Target, tRNA 2-thiouridine synthesizing protein A from Hyphomicrobiales: MTTTILDLSGLKCPLPALKTRKALGGIAPGDRLEVRCTDPLALIDIPHLVNEMGYRLENTGRDGERSVFLIEKPADPA

Starting nanobody binder, numbered sequentially along the chain: QVQLVESGGGLVQAGGSLRLSCAASGSISSNAIRGWYRQAPGKQRELVAAIFSDGYILYADSVKGRFTLSRDNAKNTVYLQMNSLKPEDTAVYYCNVISYRLYWGQGTQVTVSS

Predicted starting complex, target first:
């Protein structure tokens, strides 16, 4: 299990969601992506994206001025 | 798994105040983010205020100094005190919880007349 950090600080809608979607497509099943954002709209966009893709939002938090989302790509379900 | 019930919306004159409440039922993670968002007709939904588990509160610039977000953990409720209301604050206000999933309330209308 590997966690990739994606720092999207300073980026504004729609870029955080677009870059998160691309990054999630590129990680292996069972791996995790930690996304860091400063855009207030990311508080809506990232959780919505995670749910839409069928991925799991494992944790939410804060690191200084950043919102932090820990996202897991499910292991192959079948 | 989590249900959110908003209350406190309505019609108010410019310069007036309203207090919105969002009661949550069900299990909420200790690191959940609670917040208020709003959407005016023909516009995108925008952040109003959000409170992180550590008590840090993020406000939209347009509401800083006028709105105050607070929480009562014993009642599992967050409140949005809205002072010095302006016509441009008119919108449907939605509370949410960002936990393992994103949960939304049904929305409550706030209308500020000039």
């Amino acid at each position: 299990m590997t966690t990739t950090i994606l720092d999207l600080s300073g980026l504004k809608c729609p870029l955080p969601a677009l870059k998160t979607r691309k990054a999630l497509g590129g990680i292996a099943p069972g791996d995790r992506l930690e996304v860091r954002c400063t855009d207030p709209l990311a508080l809506i966009d990232i959780p919505h994206l995670v749910n839409e893709m069928g991925y799991r939002l494992e944790n939410t938090g804060r690191d200084g001025e950043r919102s932090v989302f820990l996202i897991e790509k499910p292991a192959d379900p079948a | 798994q989590v249900q959110l019930v908003e209350s406190g919306g309505g019609l108010v004159q410019a310069g007036g105040s309203l207090r919105l409440s969002c009661a949550a039922s069900g299990s909420i993670s200790s690191n959940a983010i609670r917040g208020w968002y709003r959407q005016a007709p023909g516009k995108q939904r925008e952040l109003v205020a959000a409170i992180f588990s550590d008590g840090y509160i993020l406000y939209a610039d347009s509401v800083k100094g006028r709105f105050t977000l607070s929480r009562d953990n014993a009642k599992n409720t967050v409140y949005l005190q809205m002072n010095s209301l302006k016509p441009e604050d008119t919108a449907v206000y939605y509370c949410n919880v960002i936990s393992y999933r994103l949960y939304w309330g049904q929305g409550t209308q706030v209308t500020v007349s000039s």

All structures and all effects on binding described here are computational predictions, and none has been measured.

## Candidate 1: R101T

R101T is expected to leave binding as is. In CDR3 of the binder, R101 only grazes N51 on a target helix, and threonine does the same, while the neighbouring binder residue L102 loses its packing against target H48. The long, positive side chain therefore appears dispensable here. The starting design remains the current lead.

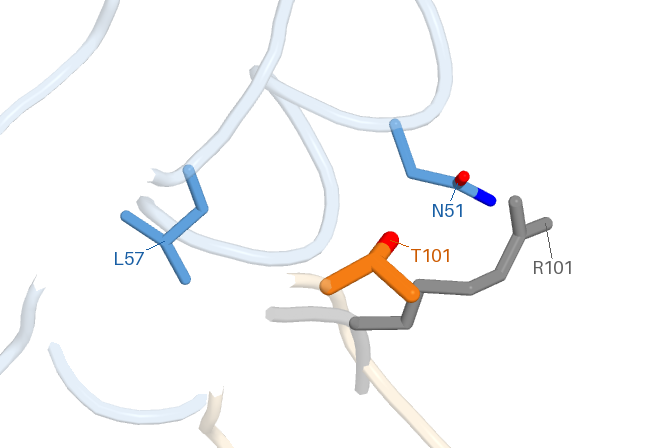
R101T near target N51 and L57, with the old side chain in gray, the new one in orange and target residues in blue. Each close-up shows one of several predicted models, with close polar atoms joined by dashes; a bond that most other predictions lack is treated as absent in the text.

## Candidate 2: L102F

Compared with the current lead, L102F gives weaker predicted binding. Binder L102, also in CDR3, rests against P47 and H48 in the helical part of the target site. With phenylalanine, the complex cannot be modelled reliably, so the new contacts are unknown. A rigid aromatic ring may fit this surface less well than leucine does, and the substitution is dropped.

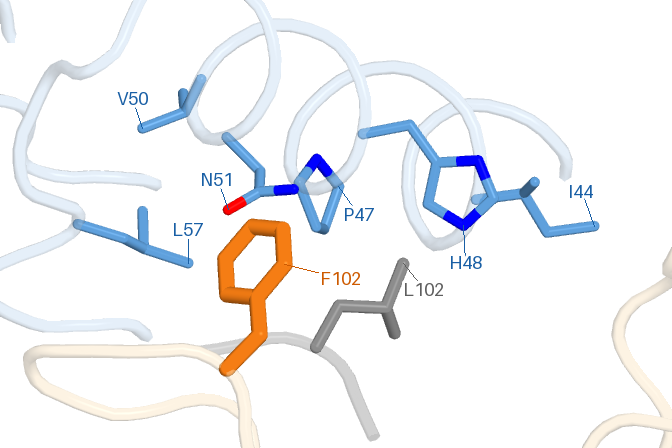
L102F with target I44, P47, H48, V50, N51 and L57.

## Candidate 3: L102P

If the binder acquires L102P, its complex with the target is predicted to be less stable. No dependable pose emerges to show what replaces the leucine's contacts with target P47 and H48. Proline has a shorter reach, restricts the backbone and lacks an amide hydrogen, any of which could disturb this end of CDR3. Leucine stays.

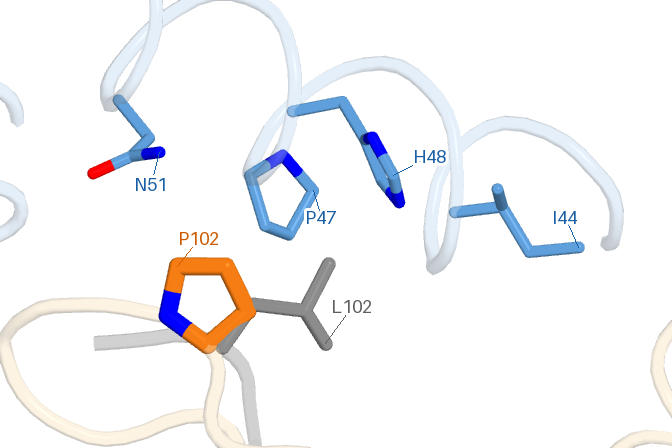
L102P with target I44, P47, H48 and N51.

## Candidate 4: L102M

In the model, the L102M variant looks like a worse binder than the current lead. Methionine is nonpolar and close to leucine in size, yet the binding pose is again uncertain. Taken together, the substitutions at binder position 102 suggest that hydrophobicity alone is insufficient and that the branched shape of leucine matters beside target P47 and H48. The lead is unchanged.

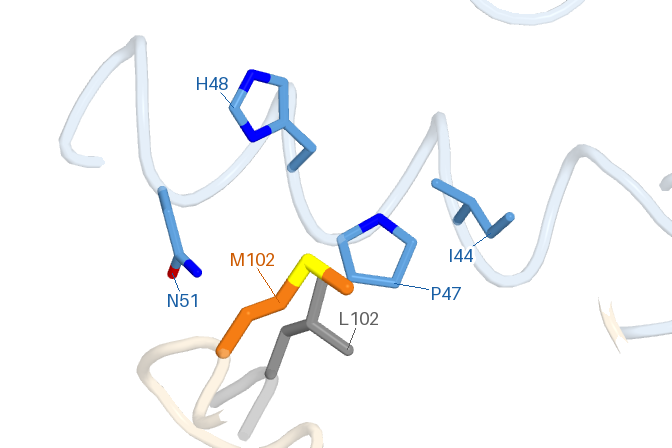
L102M with target I44, P47, H48 and N51.

## Candidate 5: I33V

For binding to the target, I33V is predicted to be beneficial. Binder I33, in CDR1, lies against T60 on a target strand, and valine preserves that contact with one carbon fewer. Elsewhere, binder N31 loses its backbone hydrogen bond to T60, and binder F52 no longer packs against target S67. These losses do not explain the improvement, although the smaller side chain may let the surfaces settle together more comfortably. I33V is carried forward into the new lead.

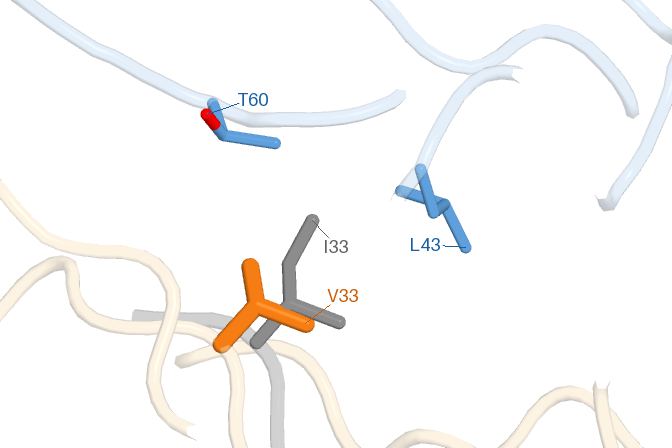
I33V with target L43 and T60.

## Candidate 6: F52I

With F52I, the binder's modelled hold on the target loosens sharply. In the current lead, the CDR2 residue F52 spans target L43 on a helix and G61 and R62 on a strand. A flat ring is well suited to lying over glycine, which leaves the backbone exposed, and along an arginine side chain. The isoleucine variant yields no trustworthy pose, plausibly because a smaller, branched group cannot cover the same surface. F52 is retained.

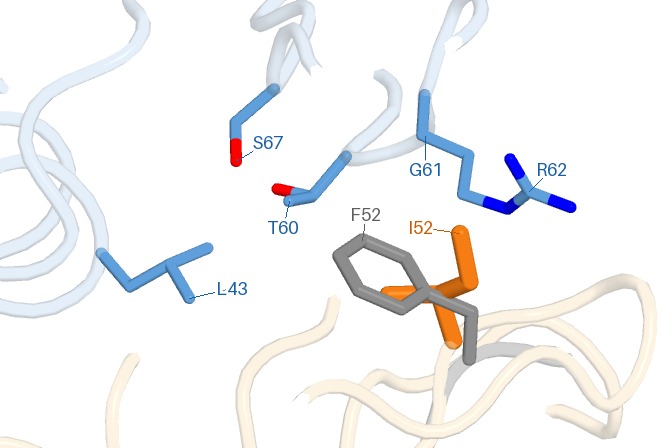
F52I, with the variant laid onto the earlier design's pose, beside target L43, T60, G61, R62 and S67.

## Candidate 7: L58I

L58I is expected to make little difference to binding. Binder L58, in CDR2, makes only glancing contact with target L43, and isoleucine brushes both L43 and P40. Binder D54 also gains packing against target R62, without evident benefit. Both isomers seem acceptable at the edge of this nonpolar patch, and the lead keeps leucine.

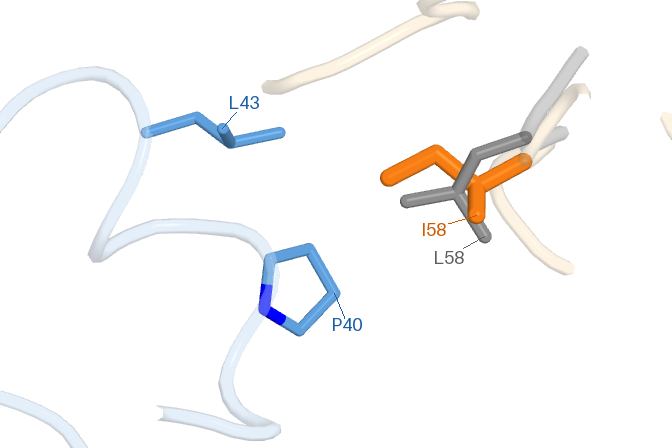
L58I with target P40 and L43.

## Candidate 8: Y100G

Relative to the current lead, predicted binding with Y100G is stronger. Despite its size, the CDR3 tyrosine only skims L57 on a target strand, and glycine retains a similarly faint contact. The new interaction appears further along the loop, where binder L102 now packs against target I44. Removing the side chain and freeing the backbone may allow CDR3 to seat that leucine better against the helix. Y100G joins I33V in the lead.

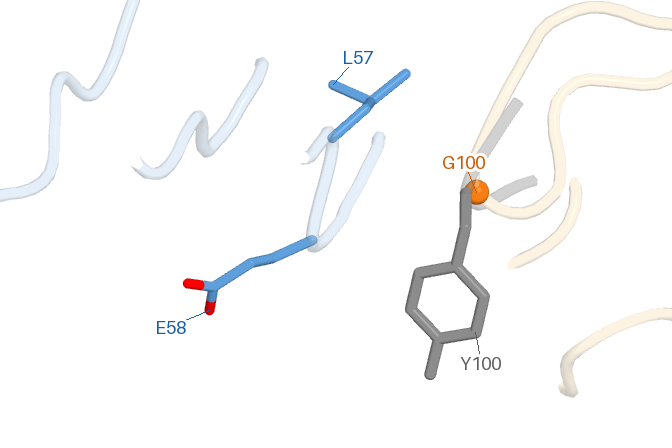
Y100G with target L57 and E58.

## Candidate 9: Y56W

Once the binder carries Y56W, the complex is predicted to be more stable. Binder Y56, in CDR2, packs against target R62. Tryptophan keeps this contact and also reaches E65 in the adjoining target loop. The larger ring system probably helps by covering more of both long side chains, and its electron-rich face is a suitable partner for arginine. Y56W is carried forward.

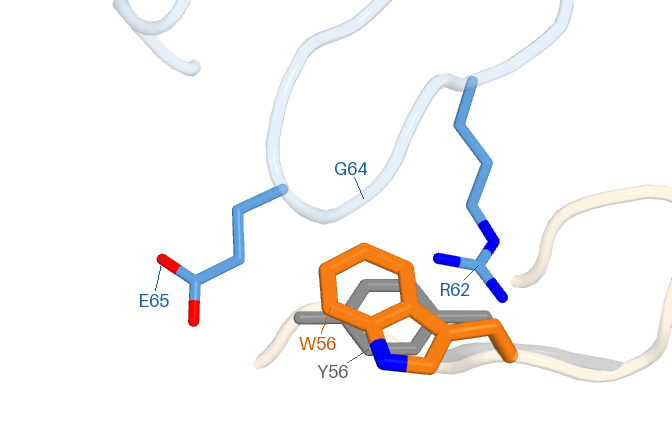
Y56W with target R62, G64 and E65.

## Candidate 10: I28L

The I28L variant looks like neither a better nor a worse binder than the current lead in the prediction. Binder position 28 lies in CDR1, but neither isoleucine nor leucine makes a persistent contact with the target. An exchange of similar side chains away from the interface has little to act on, and it is not adopted.

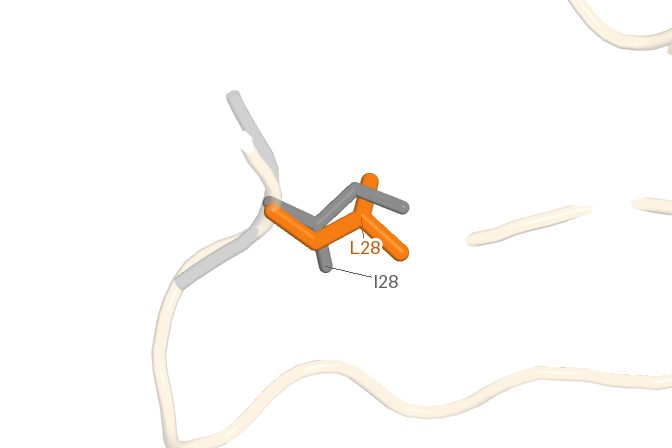
I28L, with no target residue close enough to be drawn.

## Candidate 11: R101K

The computed effect of R101K on target binding is neutral. Lysine preserves the positive charge at this CDR3 position and, like arginine, has only marginal contact with target N51. As with threonine earlier, the result suggests that the binder does not depend on the guanidinium group of arginine. The lead keeps R101.

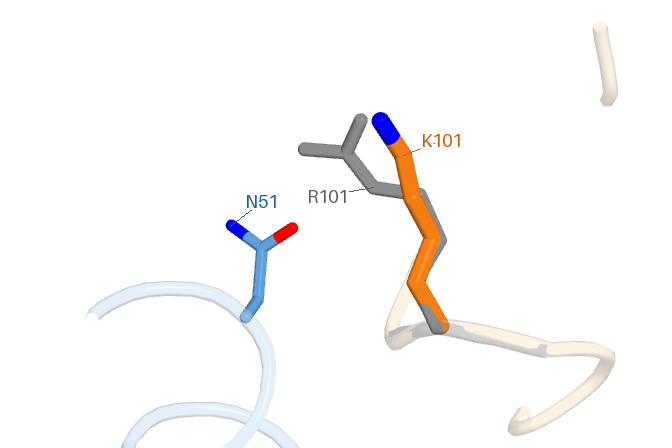
R101K with target N51.

## Candidate 12: W56D

With W56D, the binder's predicted grip on the target becomes much weaker. The tryptophan's packing against target R62 and E65 shrinks to a slight touch on R62, and binder D54 loses its salt bridge to that arginine. Other contacts form but do not compensate: binder N31 hydrogen-bonds to the backbone of target E58, binder L58 meets R62, and binder R101 packs against target N51.

Aspartate might seem a natural partner for arginine, but it removes the aromatic surface and places a negative charge near both binder D54 and target E65. The order of preference here, tryptophan over tyrosine over aspartate, suggests that broad packing matters more than an added charge. W56 stays.

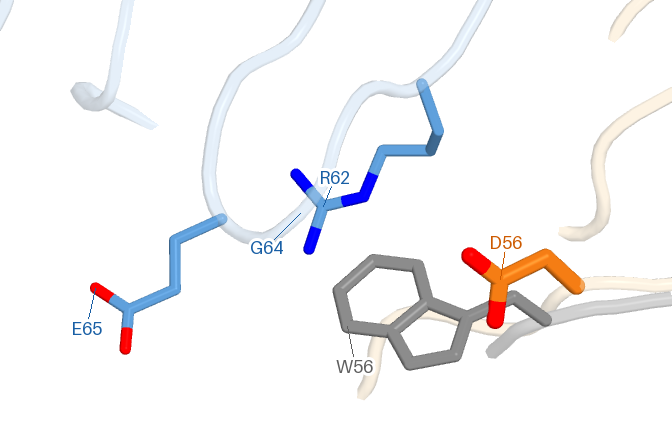
W56D with target R62, G64 and E65.

## Candidate 13: R101E

R101E is expected to weaken binding. The light contact between this CDR3 position and target N51 disappears, and glutamate finds no steady partner. Since threonine and lysine are both tolerated, an unfavorable negative charge is a likelier cause than the loss of arginine, though the contacts reveal no specific repulsion. The substitution is dropped.

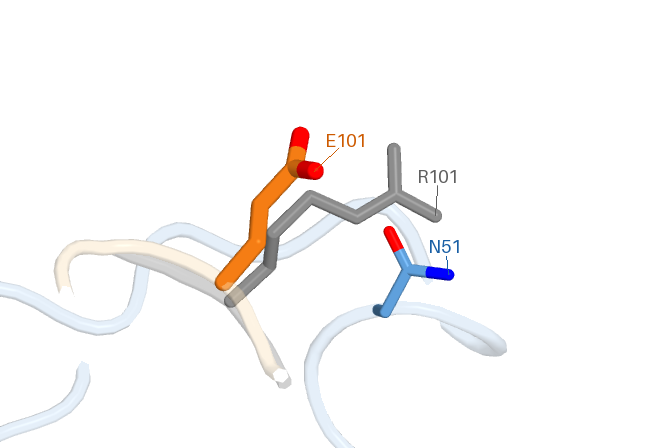
R101E with target N51.

## Candidate 14: G100S

Set against the current lead, G100S is predicted to bind more weakly. Serine grazes target L57 just as glycine does, but binder L102 shifts from target I44 to P47, giving up the contact that arrived with Y100G. Even a small side chain thus seems to disfavor the CDR3 conformation that glycine permits. G100 is kept.

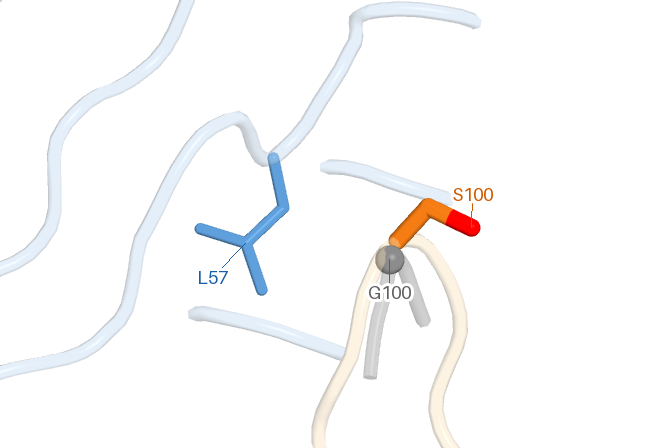
G100S with target L57.

## Candidate 15: I57V and R101K

When the binder acquires I57V and R101K together, the modelled complex is more stable. Binder position 57, in CDR2, has no lasting target contact as either isoleucine or valine, and K101 in CDR3 grazes target N51 as arginine does. The contacts therefore do not account for the gain. R101K alone is neutral on the same lead, which points to I57V or to the combination, but I57V is not examined on its own. Both substitutions are carried forward.

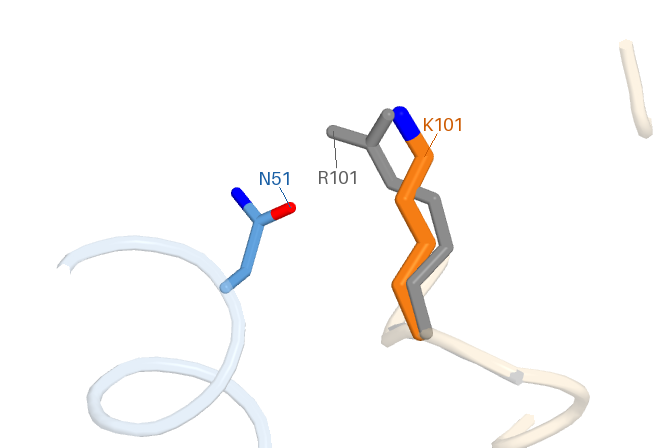
R101K, one of the paired substitutions, with target N51.

## Candidate 16: G100W

The G100W variant is modelled as a far worse binder than the current lead. Tryptophan replaces the faint contact with target L57 by packing against target R56, but binder L102 again leaves target I44 for P47. Tyrosine, serine and tryptophan all fare worse than glycine, and all lack the contact between L102 and I44. This suggests that the conformation of CDR3 outweighs any direct contact made by position 100. Glycine stays.

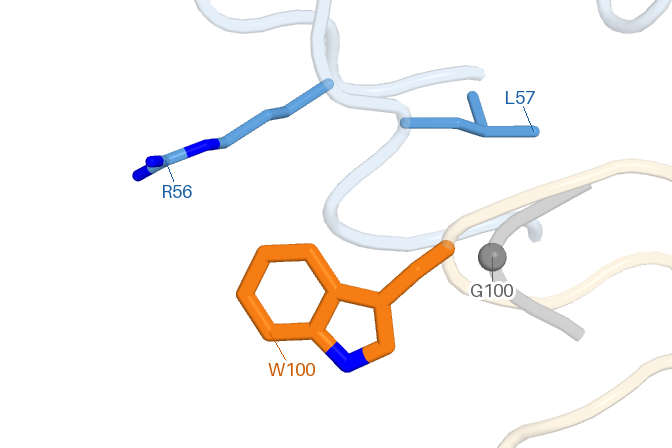
G100W with target R56 and L57.

## Candidate 17: I28L

For binding to the target, I28L is predicted to be neutral on the current lead, as it is on the earlier one. Neither side chain at this CDR1 position engages the target steadily. Nearby, binder N31 gains packing against target N59, with no apparent advantage. The substitution is not adopted.

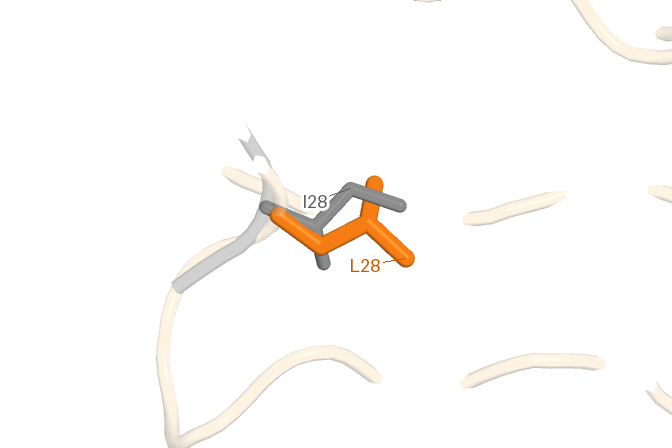
I28L, with no target residue near enough to be shown.

## Final design and target preferences

The best design overall is candidate 15, which carries I33V, Y56W, I57V, Y100G and R101K. It is predicted to bind far better than the starting nanobody, and its interface is modelled with moderate confidence.

Final sequence: QVQLVESGGGLVQAGGSLRLSCAASGSISSNAVRGWYRQAPGKQRELVAAIFSDGWVLYADSVKGRFTLSRDNAKNTVYLQMNSLKPEDTAVYYCNVISGKLYWGQGTQVTVSS

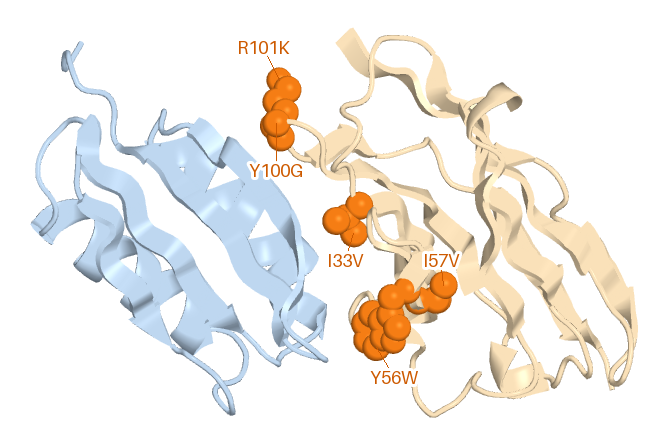
The whole final complex, with the target in pale blue, the binder in pale orange and the side chains that differ from the start as orange spheres.

On the helical part of the target, the predictions favor nonpolar packing. Target I44 is covered by binder L102 and the framework residues Y37 and W104, target P40 by framework L47, and target L43 and P47 by binder I98. Among these binder positions only 102 is varied, and leucine is preferred there to phenylalanine, proline and methionine. Glycine is favored at binder position 100, apparently because it lets L102 reach I44.

Along the target strand and adjoining loop, the predictions favor aromatic rings and an acidic partner for R62. Binder F52 covers target L43, G61 and R62, binder W56 lies against R62 and E65, and binder D54 forms the salt bridge. A compact valine at binder position 33 suits target T60, while binder N31 hydrogen-bonds to target N59. The contributions of D54 and N31 are inferred from contacts alone.

The binder changes to avoid, according to the predictions, are above all the loss of the aromatic ring at 52 or 56 and a bulky residue at 100, followed by serine at 100, the tested replacements of L102 and glutamate at 101. Conservative exchanges at 28 and 58, and threonine or lysine alone at 101, are expected to matter little.